# Redesigning a nanobody against an HNH endonuclease

The target is an HNH endonuclease from Clostridia, possibly just one domain of it, and the binder is a 120-residue nanobody.

Target sequence: MYYCEICNKEADIHHIVHRSEGGFDMEINYMYLCEEHHRGKNGPHHSLETDLIYKIRLQKKLYKILPKRYYSFKELSSILNISSNITKRITKDIKLYKEGYRKDDIILKIMGGSYYEEELLENLKLEKLYESIY

Starting nanobody: DVQLVESGGGLVQPGGSLRLSCAASGDTFSIYQMGWYRQAPGKQRELVATITRGGEAIYADSVKGRFTISRDNAKNTVYLQMNSLRPEDTAVYYCNALRIPGILPLYEYWGQGTLVTVSS

A model of the two together, with the target as the first chain:
Amino acid sequence: MYYCEICNKEADIHHIVHRSEGGFDMEINYMYLCEEHHRGKNGPHHSLETDLIYKIRLQKKLYKILPKRYYSFKELSSILNISSNITKRITKDIKLYKEGYRKDDIILKIMGGSYYEEELLENLKLEKLYESIY
Amino acid sequence: DVQLVESGGGLVQPGGSLRLSCAASGDTFSIYQMGWYRQAPGKQRELVATITRGGEAIYADSVKGRFTISRDNAKNTVYLQMNSLRPEDTAVYYCNALRIPGILPLYEYWGQGTLVTVSS
């Protein structure tokens, strides 16, 4: 049984990078959220701000767990605690250098093909301000 | 909330060995990636080693082959065996715990640090 990370009520798995966005079924991409915090008005499915915050934090966490510049296929499977099938899907169409797969390419793939920088959140806040004025 | 207490630091001669320990309390130890970082005077904190929940270790190049990270989930403890110590290993060593599932508010915790001095 899973418990919500916010309120400790009964929860299910939220994929931070959604499967429709290219997200992978892997533990680093999970949050446990109750129905309200998962699918409610302030949850990641109805609040762009909440969705961006979670993705920005996931991206930062990926950089922490992958501190080297290059990784082998076997290292990626082990560090990310994923099957070789998932590793194959992540590394598909990514250039393999003599040193291994480049960290930035791997993280970009896990994030669904986009970088999630703090600037995205700031731009969203600016757009909301302009909408409220005009 | 996780509390981390490091021990095992001290003064050692070049070529010597030390074993650092980090005892964790306050949450389920087995869901955390554990690590050791160090900070020498006037330098930024840097990675030494991390160990995944399943026991896979990652080392900084400067310590690979000399240091070994390990964990004992039954004792809620992570270890750093440091062999062939050099003066450049002198630093305050910090234990780190990073919760793998979830991202609120990063779920990262640090110990107070333990000093290792490698000197003649």
């Amino acid at each position: 049984m899973y418990y919500c990370e916010i309120c400790n009520k009964e929860a299910d798995i939220h994929h931070i990078v959604h499967r429709s966005e290219g997200g992978f079924d892997m533990e680093i991409n999970y949050m446990y959220l109750c129905e309200e915090h998962h699918r409610g008005k302030n949850g990641p499915h109805h609040s762009l701000e909440t969705d961006l915050i979670y993705k920005i934090r996931l991206q930062k966490k990926l950089y922490k767990i992958l501190p080297k510049r290059y990784y082998s296929f076997k290292e990626l499977s082990s560090i990310l605690n994923i099957s070789s099938n998932i590793t194959k899907r992540i590394t598909k169409d990514i250039k393999l250098y003599k040193e291994g797969y480049r960290k930035d390419d791997i993280i970009l793939k896990i994030m669904g093909g986009s970088y999630y920088e703090e600037e995205l959140l700031e731009n969203l806040k600016l757009e909301k301000l302009y909408e409220s004025i005009y | 909330d996780v509390q981390l207490v490091e021990s095992g630091g001290g003064l050692v001669q070049p070529g010597g060995s030390l074993r650092l320990s980090c005892a964790a309390s306050g949450d389920t130890f087995s869901i955390y990636q554990m690590g050791w970082y160090r900070q020498a005077p006037g330098k930024q904190r840097e990675l030494v080693a991390t160990i995944t929940r399943g026991g896979e270790a990652i080392y900084a190049d400067s310590v690979k082959g000399r240091f070994t990270i390990s964990r004992d989930n039954a004792k809620n403890t992570v270890y750093l065996q440091m062999n062939s110590l050099r003066p450049e290993d002198t630093a305050v060593y910090y234990c780190n715990a990073l919760r793998i599932p979830g991202i609120l508010p990063l779920y990262e915790y640090w110990g107070q640090g333990t000093l290792v001095t490698v000197s003649s």

Residues are numbered sequentially along each chain, without an antibody numbering scheme. All structures and binding changes below are computational predictions, not observations.

At the start, the nanobody's CDR3 loop lay across a target helix bearing Tyr54, Arg57, Lys61, Lys64 and Ile65, and reached a strand running from Tyr30 to Tyr32. CDR2 met the target's Ser78 and Ile79 on another helix, along with the loop residues Glu27, Pro67 and Lys68.

Each design mutated the baseline, meaning the best nanobody so far. Mutations came in threes, so single effects could only be inferred.

## 1. I31K + Q33I + I100L

Predicted binding was much weaker, and the starting nanobody remained the baseline. Its Ile31 had made no steady contact, while its Gln33 rested on the target's Ile65. In CDR3, Ile100 had touched the target's Ile28 and formed a backbone hydrogen bond to Lys61. The variant had no reliable pose, and the old contacts do not reveal which mutation was responsible.

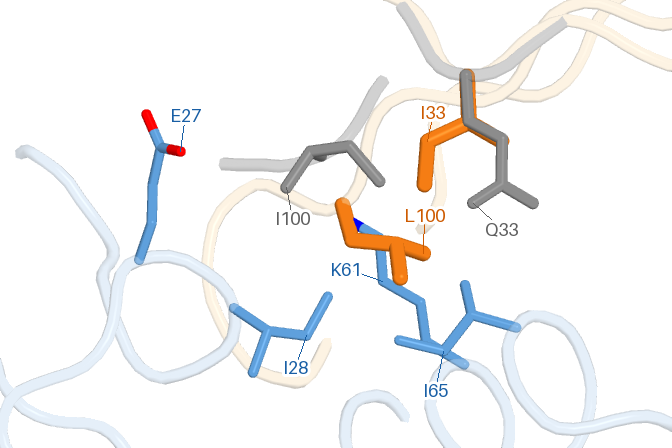
I100L and Q33I laid onto the earlier pose, with old side chains gray, new ones orange, and target Glu27, Ile28, Lys61 and Ile65 blue. Only one of the repeated predictions is pictured each time, with dashes for its possible hydrogen bonds; the discussion ignores those that don't recur across predictions.

## 2. I103A + L104Y + Y107F

Computed binding went down sharply, leaving no dependable pose. The nanobody's Ile103 had nestled among the target's Ile16, Met31, Tyr54 and Arg57, and its Leu104 lay against Glu5 and Ile6. Alanine probably left that largely hydrophobic patch underfilled, while tyrosine may have been too bulky next door. Nanobody Tyr107, which lost its hydroxyl, had only grazed the target's Glu5.

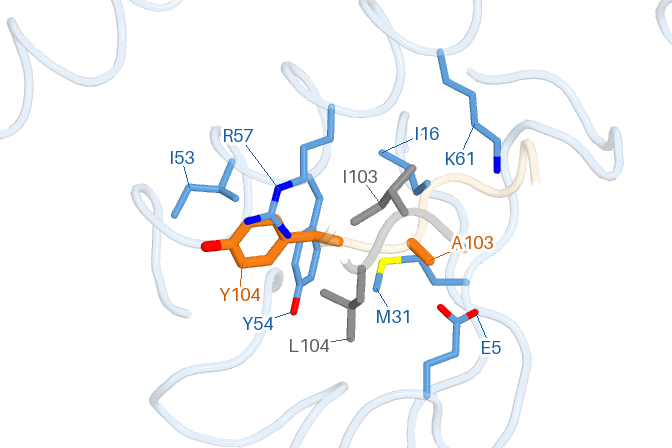
I103A and L104Y laid onto the earlier pose, near target Glu5, Ile16, Met31, Tyr54 and Arg57.

## 3. R53Q + R99K + G102T

This combination was predicted to destabilize the complex severely, and no clear pose emerged. Neutral glutamine could not reproduce the salt bridge from nanobody Arg53 to target Glu27. Nanobody Arg99 had bonded to the target's Lys61 through its backbone, which lysine could in principle also do. Gly102 had used its backbone to bond to the target's Tyr30 and Lys61, a close approach that may leave no room for threonine.

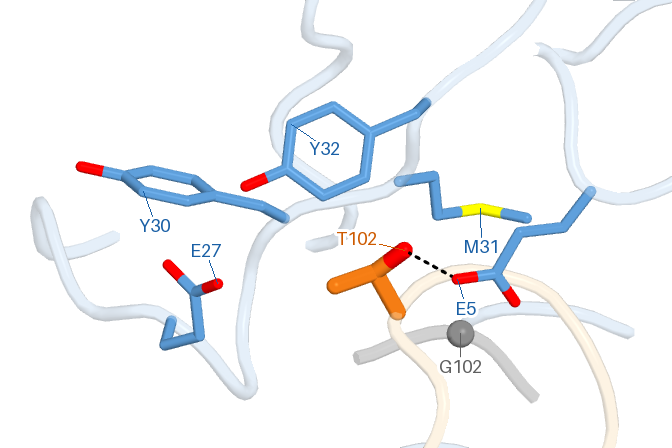
G102T with target Glu27, Tyr30, Met31 and Tyr32.

## 4. I100V + G102F + L104V

Predicted affinity fell steeply, and the nanobody could not be placed with confidence. The valines shortened the side chains that had reached the target's Ile28 and Ile6. Phenylalanine put a large ring where glycine had drawn CDR3 against the target's Tyr30. Lost packing and crowding could both have contributed.

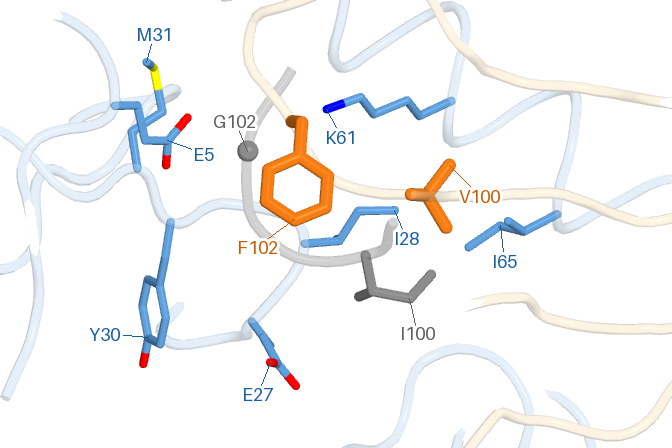
G102F and I100V with target Ile28, Tyr30, Met31 and Lys61.

## 5. G54D + I100L + E108D

The nanobody was predicted to bind much better, and this became the baseline. Its Gly54 had made no steady contact, but Asp54 hydrogen-bonded to the target's Ser78, a natural pairing of carboxylate and hydroxyl. Nearby, nanobody Thr52 began to touch and hydrogen-bond to the same serine.

Leu100 kept the backbone bond to target Lys61 while trading contact with Ile28 for Asn81. The shorter Asp108 gave up packing against target Lys64 but preserved the salt bridge. Nanobody Leu98 also shifted from the target's Lys61 to Ile65. The bonds around Ser78 are a plausible source of the gain, though no mutation was tested alone. I100L, also present in design 1, was evidently acceptable in this company.

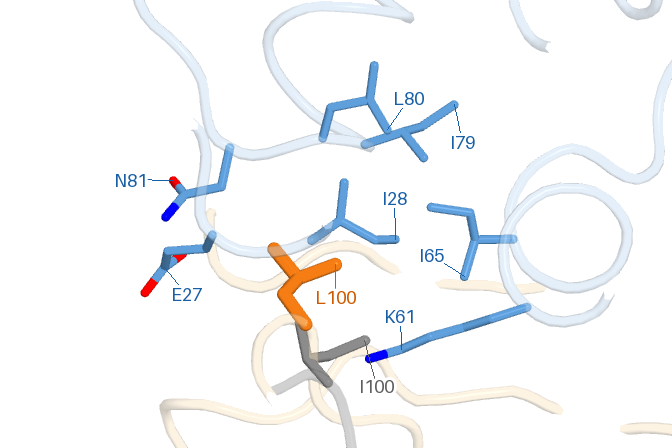
I100L with target Ile28, Lys61, Leu80 and Asn81.

## 6. L100R + G102I + L104S

Against the new baseline, computed binding dropped a long way, with no trustworthy pose. Nanobody Leu104 had been covering the target's Ile6, Met31, Tyr54 and Arg57, a surface poorly suited to a small, polar serine. Arginine at 100 brought positive charge toward target Lys61, and isoleucine added bulk at the closely bonded Gly102. Any of these could have dislodged CDR3.

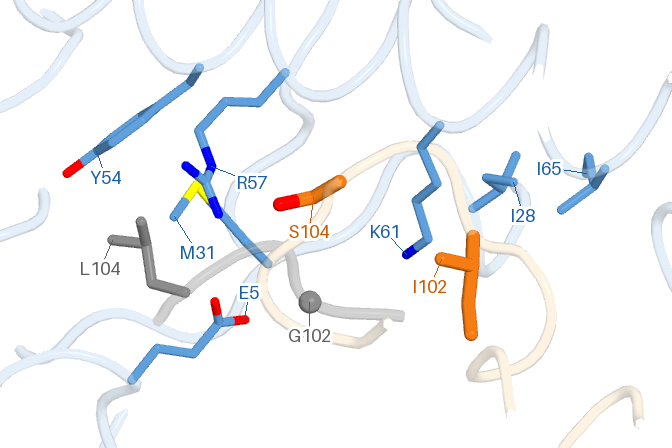
L104S and G102I laid onto the earlier pose, near target Met31, Tyr54, Arg57 and Lys61.

## 7. D54S + E56D + G102Y

Predicted binding was far weaker, and the pose was uncertain. Nanobody Asp54 and Glu56 had both contacted the target's Ser78, and their shorter replacements may not have reached it. Tyrosine was also the fourth replacement for Gly102 to appear in a heavy loss, suggesting that the backbone bonds there depend on having no side chain.

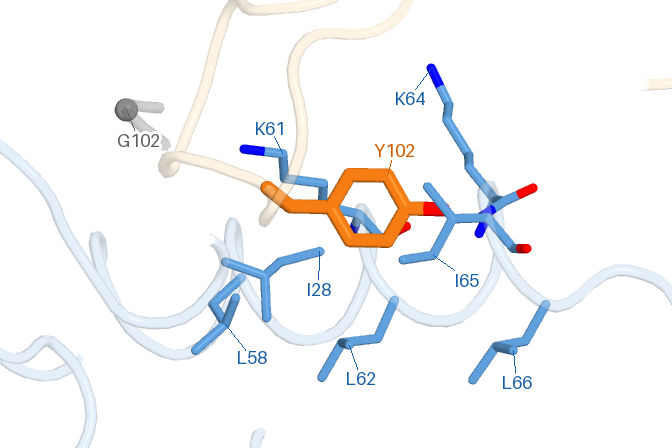
G102Y laid onto the earlier pose, near target Ile28, Leu58, Lys61 and Ile65.

## 8. Q33I + E56I + P105G

Predicted affinity rose, and all three mutations joined the baseline. Nanobody Gln33 had by now only brushed the target's Ile65 and Ile79, whereas Ile33 packed against both, matching hydrocarbon with hydrocarbon. Ile56 kept the contact with target Ser78 without glutamate's charge. Gly105 gave up proline's backbone bond to target Arg57 and only skimmed Glu5.

Elsewhere, nanobody Ile58 gained contact with the target's Tyr71 and Glu75, and Tyr59 formed a backbone bond to Lys68. These gains may have outweighed the losses, which included nanobody Leu100 leaving Asn81 and Tyr107 leaving Lys64. With Q33I and I100L both accepted, I31K became the likeliest culprit in design 1, although the backgrounds differed.

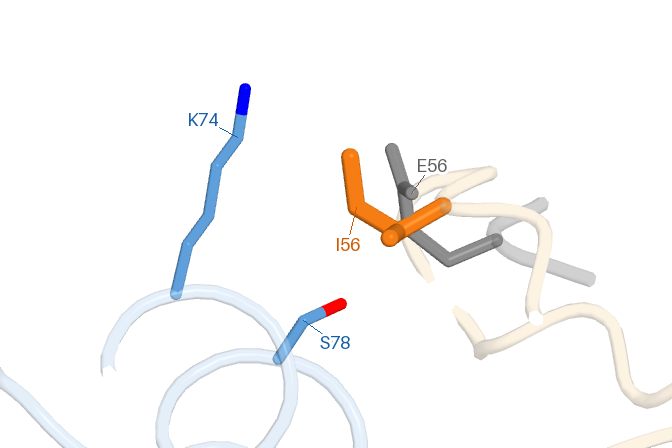
E56I with target Lys74 and Ser78.

## 9. T52I + R53L + L104F

These mutations were predicted to destabilize the complex greatly, and no convincing pose remained. Isoleucine lacks the hydroxyl that suited nanobody Thr52 to bonding with target Ser78, and leucine cannot form Arg53's salt bridge to Glu27. Phenylalanine kept position 104 hydrophobic, but its flat ring may have fitted poorly against the target's Ile6, Met31 and Tyr54.

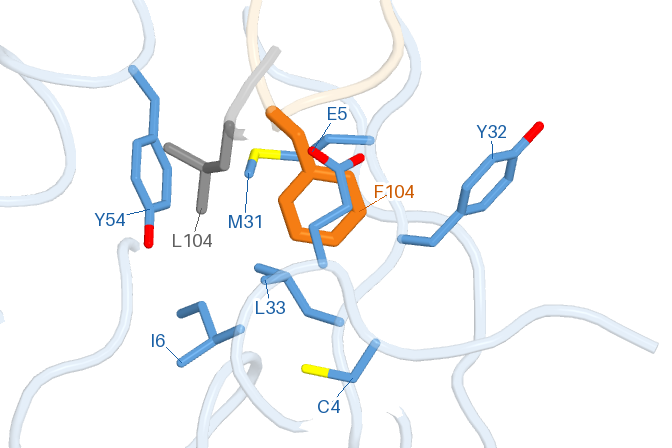
L104F laid onto the earlier pose, near target Glu5, Ile6, Met31 and Tyr54.

## 10. S30R + D54G + L100I

Computed binding went down heavily, without a reliable pose. Two mutations restored starting residues. Glycine removed Asp54's bond to target Ser78, and isoleucine reshaped a side chain that now touched the target's Glu27, Ile28 and Leu80. That fits the gain in design 5, but the new arginine could also have mattered, even though nanobody Ser30 had no steady contact.

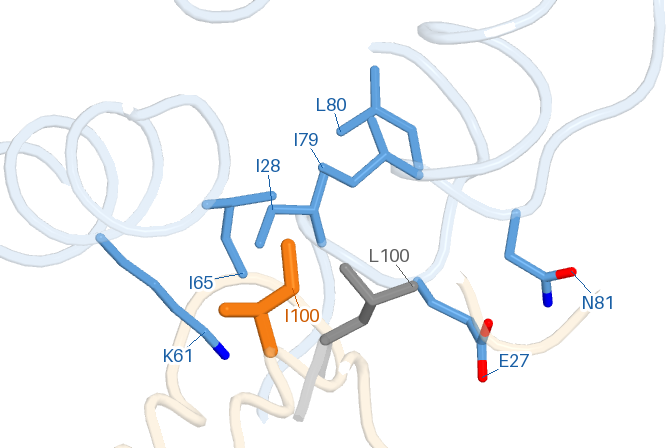
L100I laid onto the earlier pose, near target Glu27, Ile28, Lys61 and Leu80.

## 11. R53L + L98W + L104Q

The variant was predicted to bind far worse and had no well-defined position. It again lacked the charge that paired with target Glu27. Tryptophan may have crowded the target's Lys64 and Ile65, where nanobody Leu98 had rested, and glutamine brought a polar amide to Leu104's mostly hydrophobic surroundings.

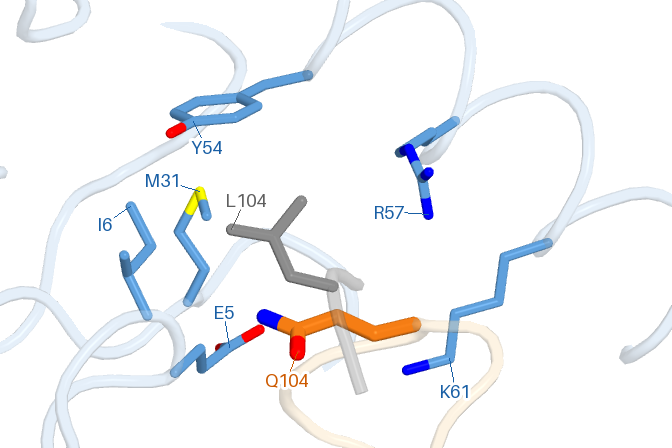
L104Q laid onto the earlier pose, near target Ile6, Met31, Tyr54 and Arg57.

## 12. R53T + A57G + P101V

Predicted affinity fell markedly, though this time the pose could be examined. Nanobody Thr53 made no steady contact, so the salt bridge to target Glu27 was gone. Pro101 had sat against the target's Glu27 and Tyr32, but Val101 merely grazed Lys61. Nanobody position 57 had no steady contact before or after.

Nanobody Leu100 also moved from the target's Glu27 toward Lys61, Arg99 lost its backbone bond to Lys61, and Ile33 left Ile79. Proline's rigid ring may have been holding CDR3 in shape.

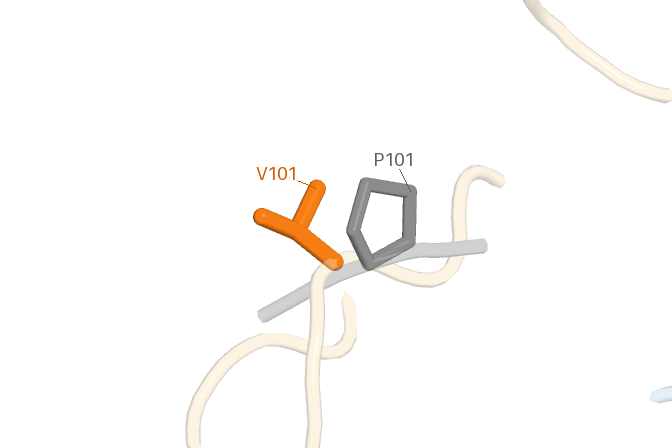
P101V, with the old nanobody laid onto the new pose and no target residue close enough to draw.

## 13. L98I + I103M + Y107F

Predicted binding was weaker, though less dramatically. Nanobody Ile98 kept contact with the target's Ile65 but lost Lys64, which Phe107 picked up alongside Lys61. Met103 retained isoleucine's backbone bonds to target Glu5 and Arg57, but left Tyr54 and reached Leu58 and Lys61. Meanwhile, nanobody Gly102 lost its backbone bond to target Tyr30. The longer methionine may have displaced the loop tip while still filling the patch.

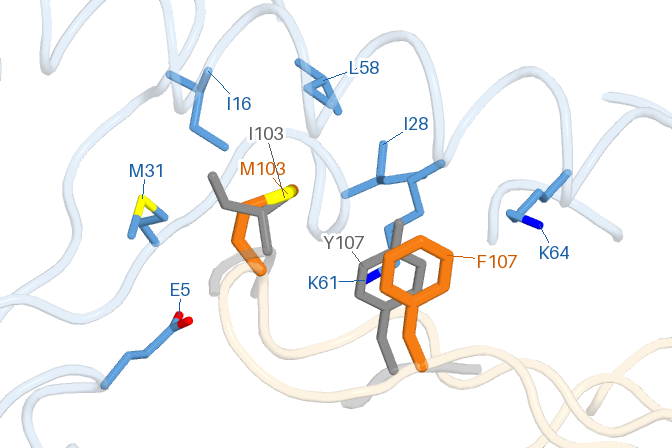
I103M and Y107F with target Ile16, Met31, Leu58, Lys61 and Lys64.

## 14. P101Y + I103F + L104V

Computed binding went down substantially. Nanobody Tyr101 exchanged contact with the target's Tyr32 for packing and a hydrogen bond at Asn81. Phe103 kept isoleucine's partners and added target Leu58. Val104, however, held only Glu5, abandoning the target's Ile6, Met31, Tyr54 and Arg57.

The nanobody also lost Arg53's salt bridge to Glu27 and Gly102's backbone bond to Tyr30. The new aromatic contacts apparently could not compensate.

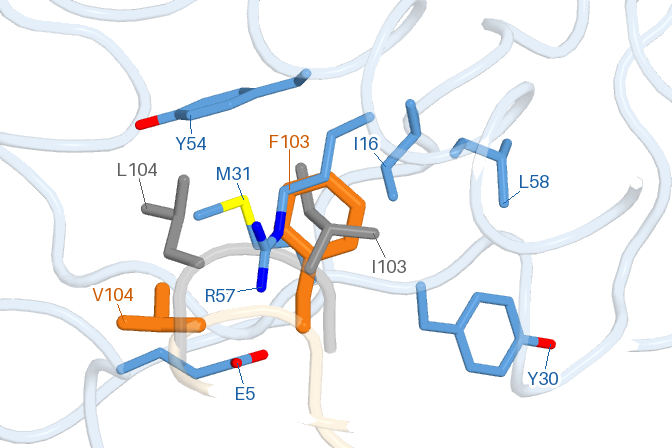
I103F and L104V with target Glu5, Ile16, Met31, Tyr54, Arg57 and Leu58.

## 15. T52K + D54E + Y107D

The nanobody was predicted to bind much worse, with no credible pose. Its Thr52 and Asp54 had both hydrogen-bonded to the target's Ser78, and the longer lysine and glutamate may have overshot it. Aspartate at 107 offered an opposite charge to target Lys61 but removed the ring that had leaned on it.

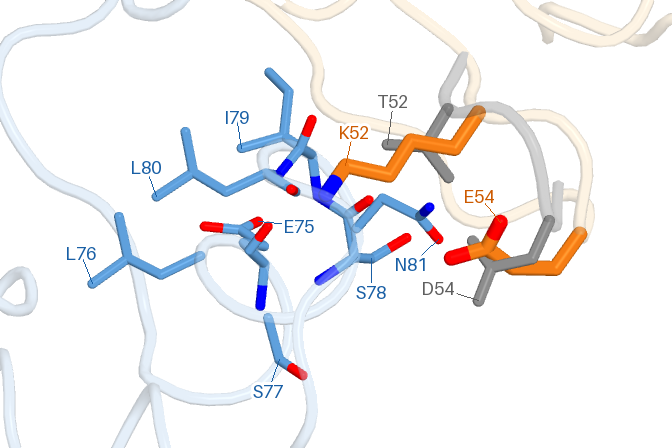
T52K and D54E laid onto the earlier pose, near target Glu75, Ser78 and Ile79.

## The best design

Design 8 was the best overall, carrying Q33I + G54D + E56I + I100L + P105G + E108D. Its interface was modelled with confidence, and its predicted binding was much stronger than the starting nanobody's.

Final nanobody: DVQLVESGGGLVQPGGSLRLSCAASGDTFSIYIMGWYRQAPGKQRELVATITRDGIAIYADSVKGRFTISRDNAKNTVYLQMNSLRPEDTAVYYCNALRLPGILGLYDYWGQGTLVTVSS

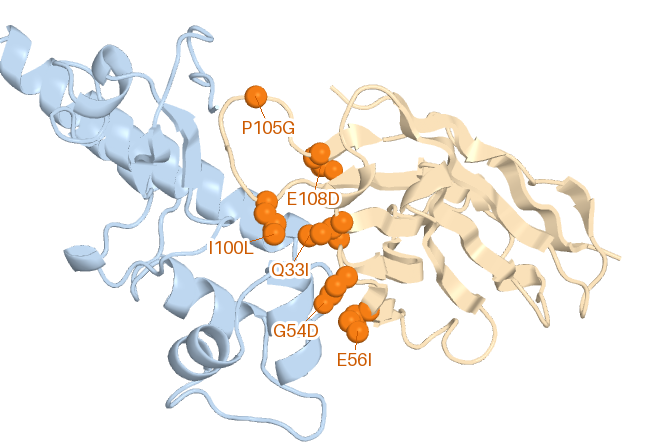
The final complex, with the target pale blue, the nanobody pale orange and the side chains that differ from the start as orange spheres.

## What this target wants

The predictions favor a CDR3 tip of Leu100, Pro101, Gly102, Ile103 and Leu104. Proline rests on the target's Glu27 and Tyr32, and glycine lets the backbone bond to Tyr30 and Lys61. Medium-sized aliphatic side chains at 103 and 104 cover the target's Ile6, Ile16, Met31 and Tyr54.

In CDR2, they favor short polar residues, Thr52 and Asp54, facing target Ser78, with Arg53 supplying a positive charge for Glu27. The target's Ile65 and Ile79 suit hydrophobic partners such as nanobody Ile33 and Leu98, and its Lys64 suits an acidic residue at 108.

They argue against adding a side chain at nanobody position 102, replacing Leu104 with something smaller, polar or aromatic, removing the charge at 53, or lengthening 52 and 54. Because mutations were always combined, the best-supported warnings are those that recurred across many designs, at positions 53, 102 and 104.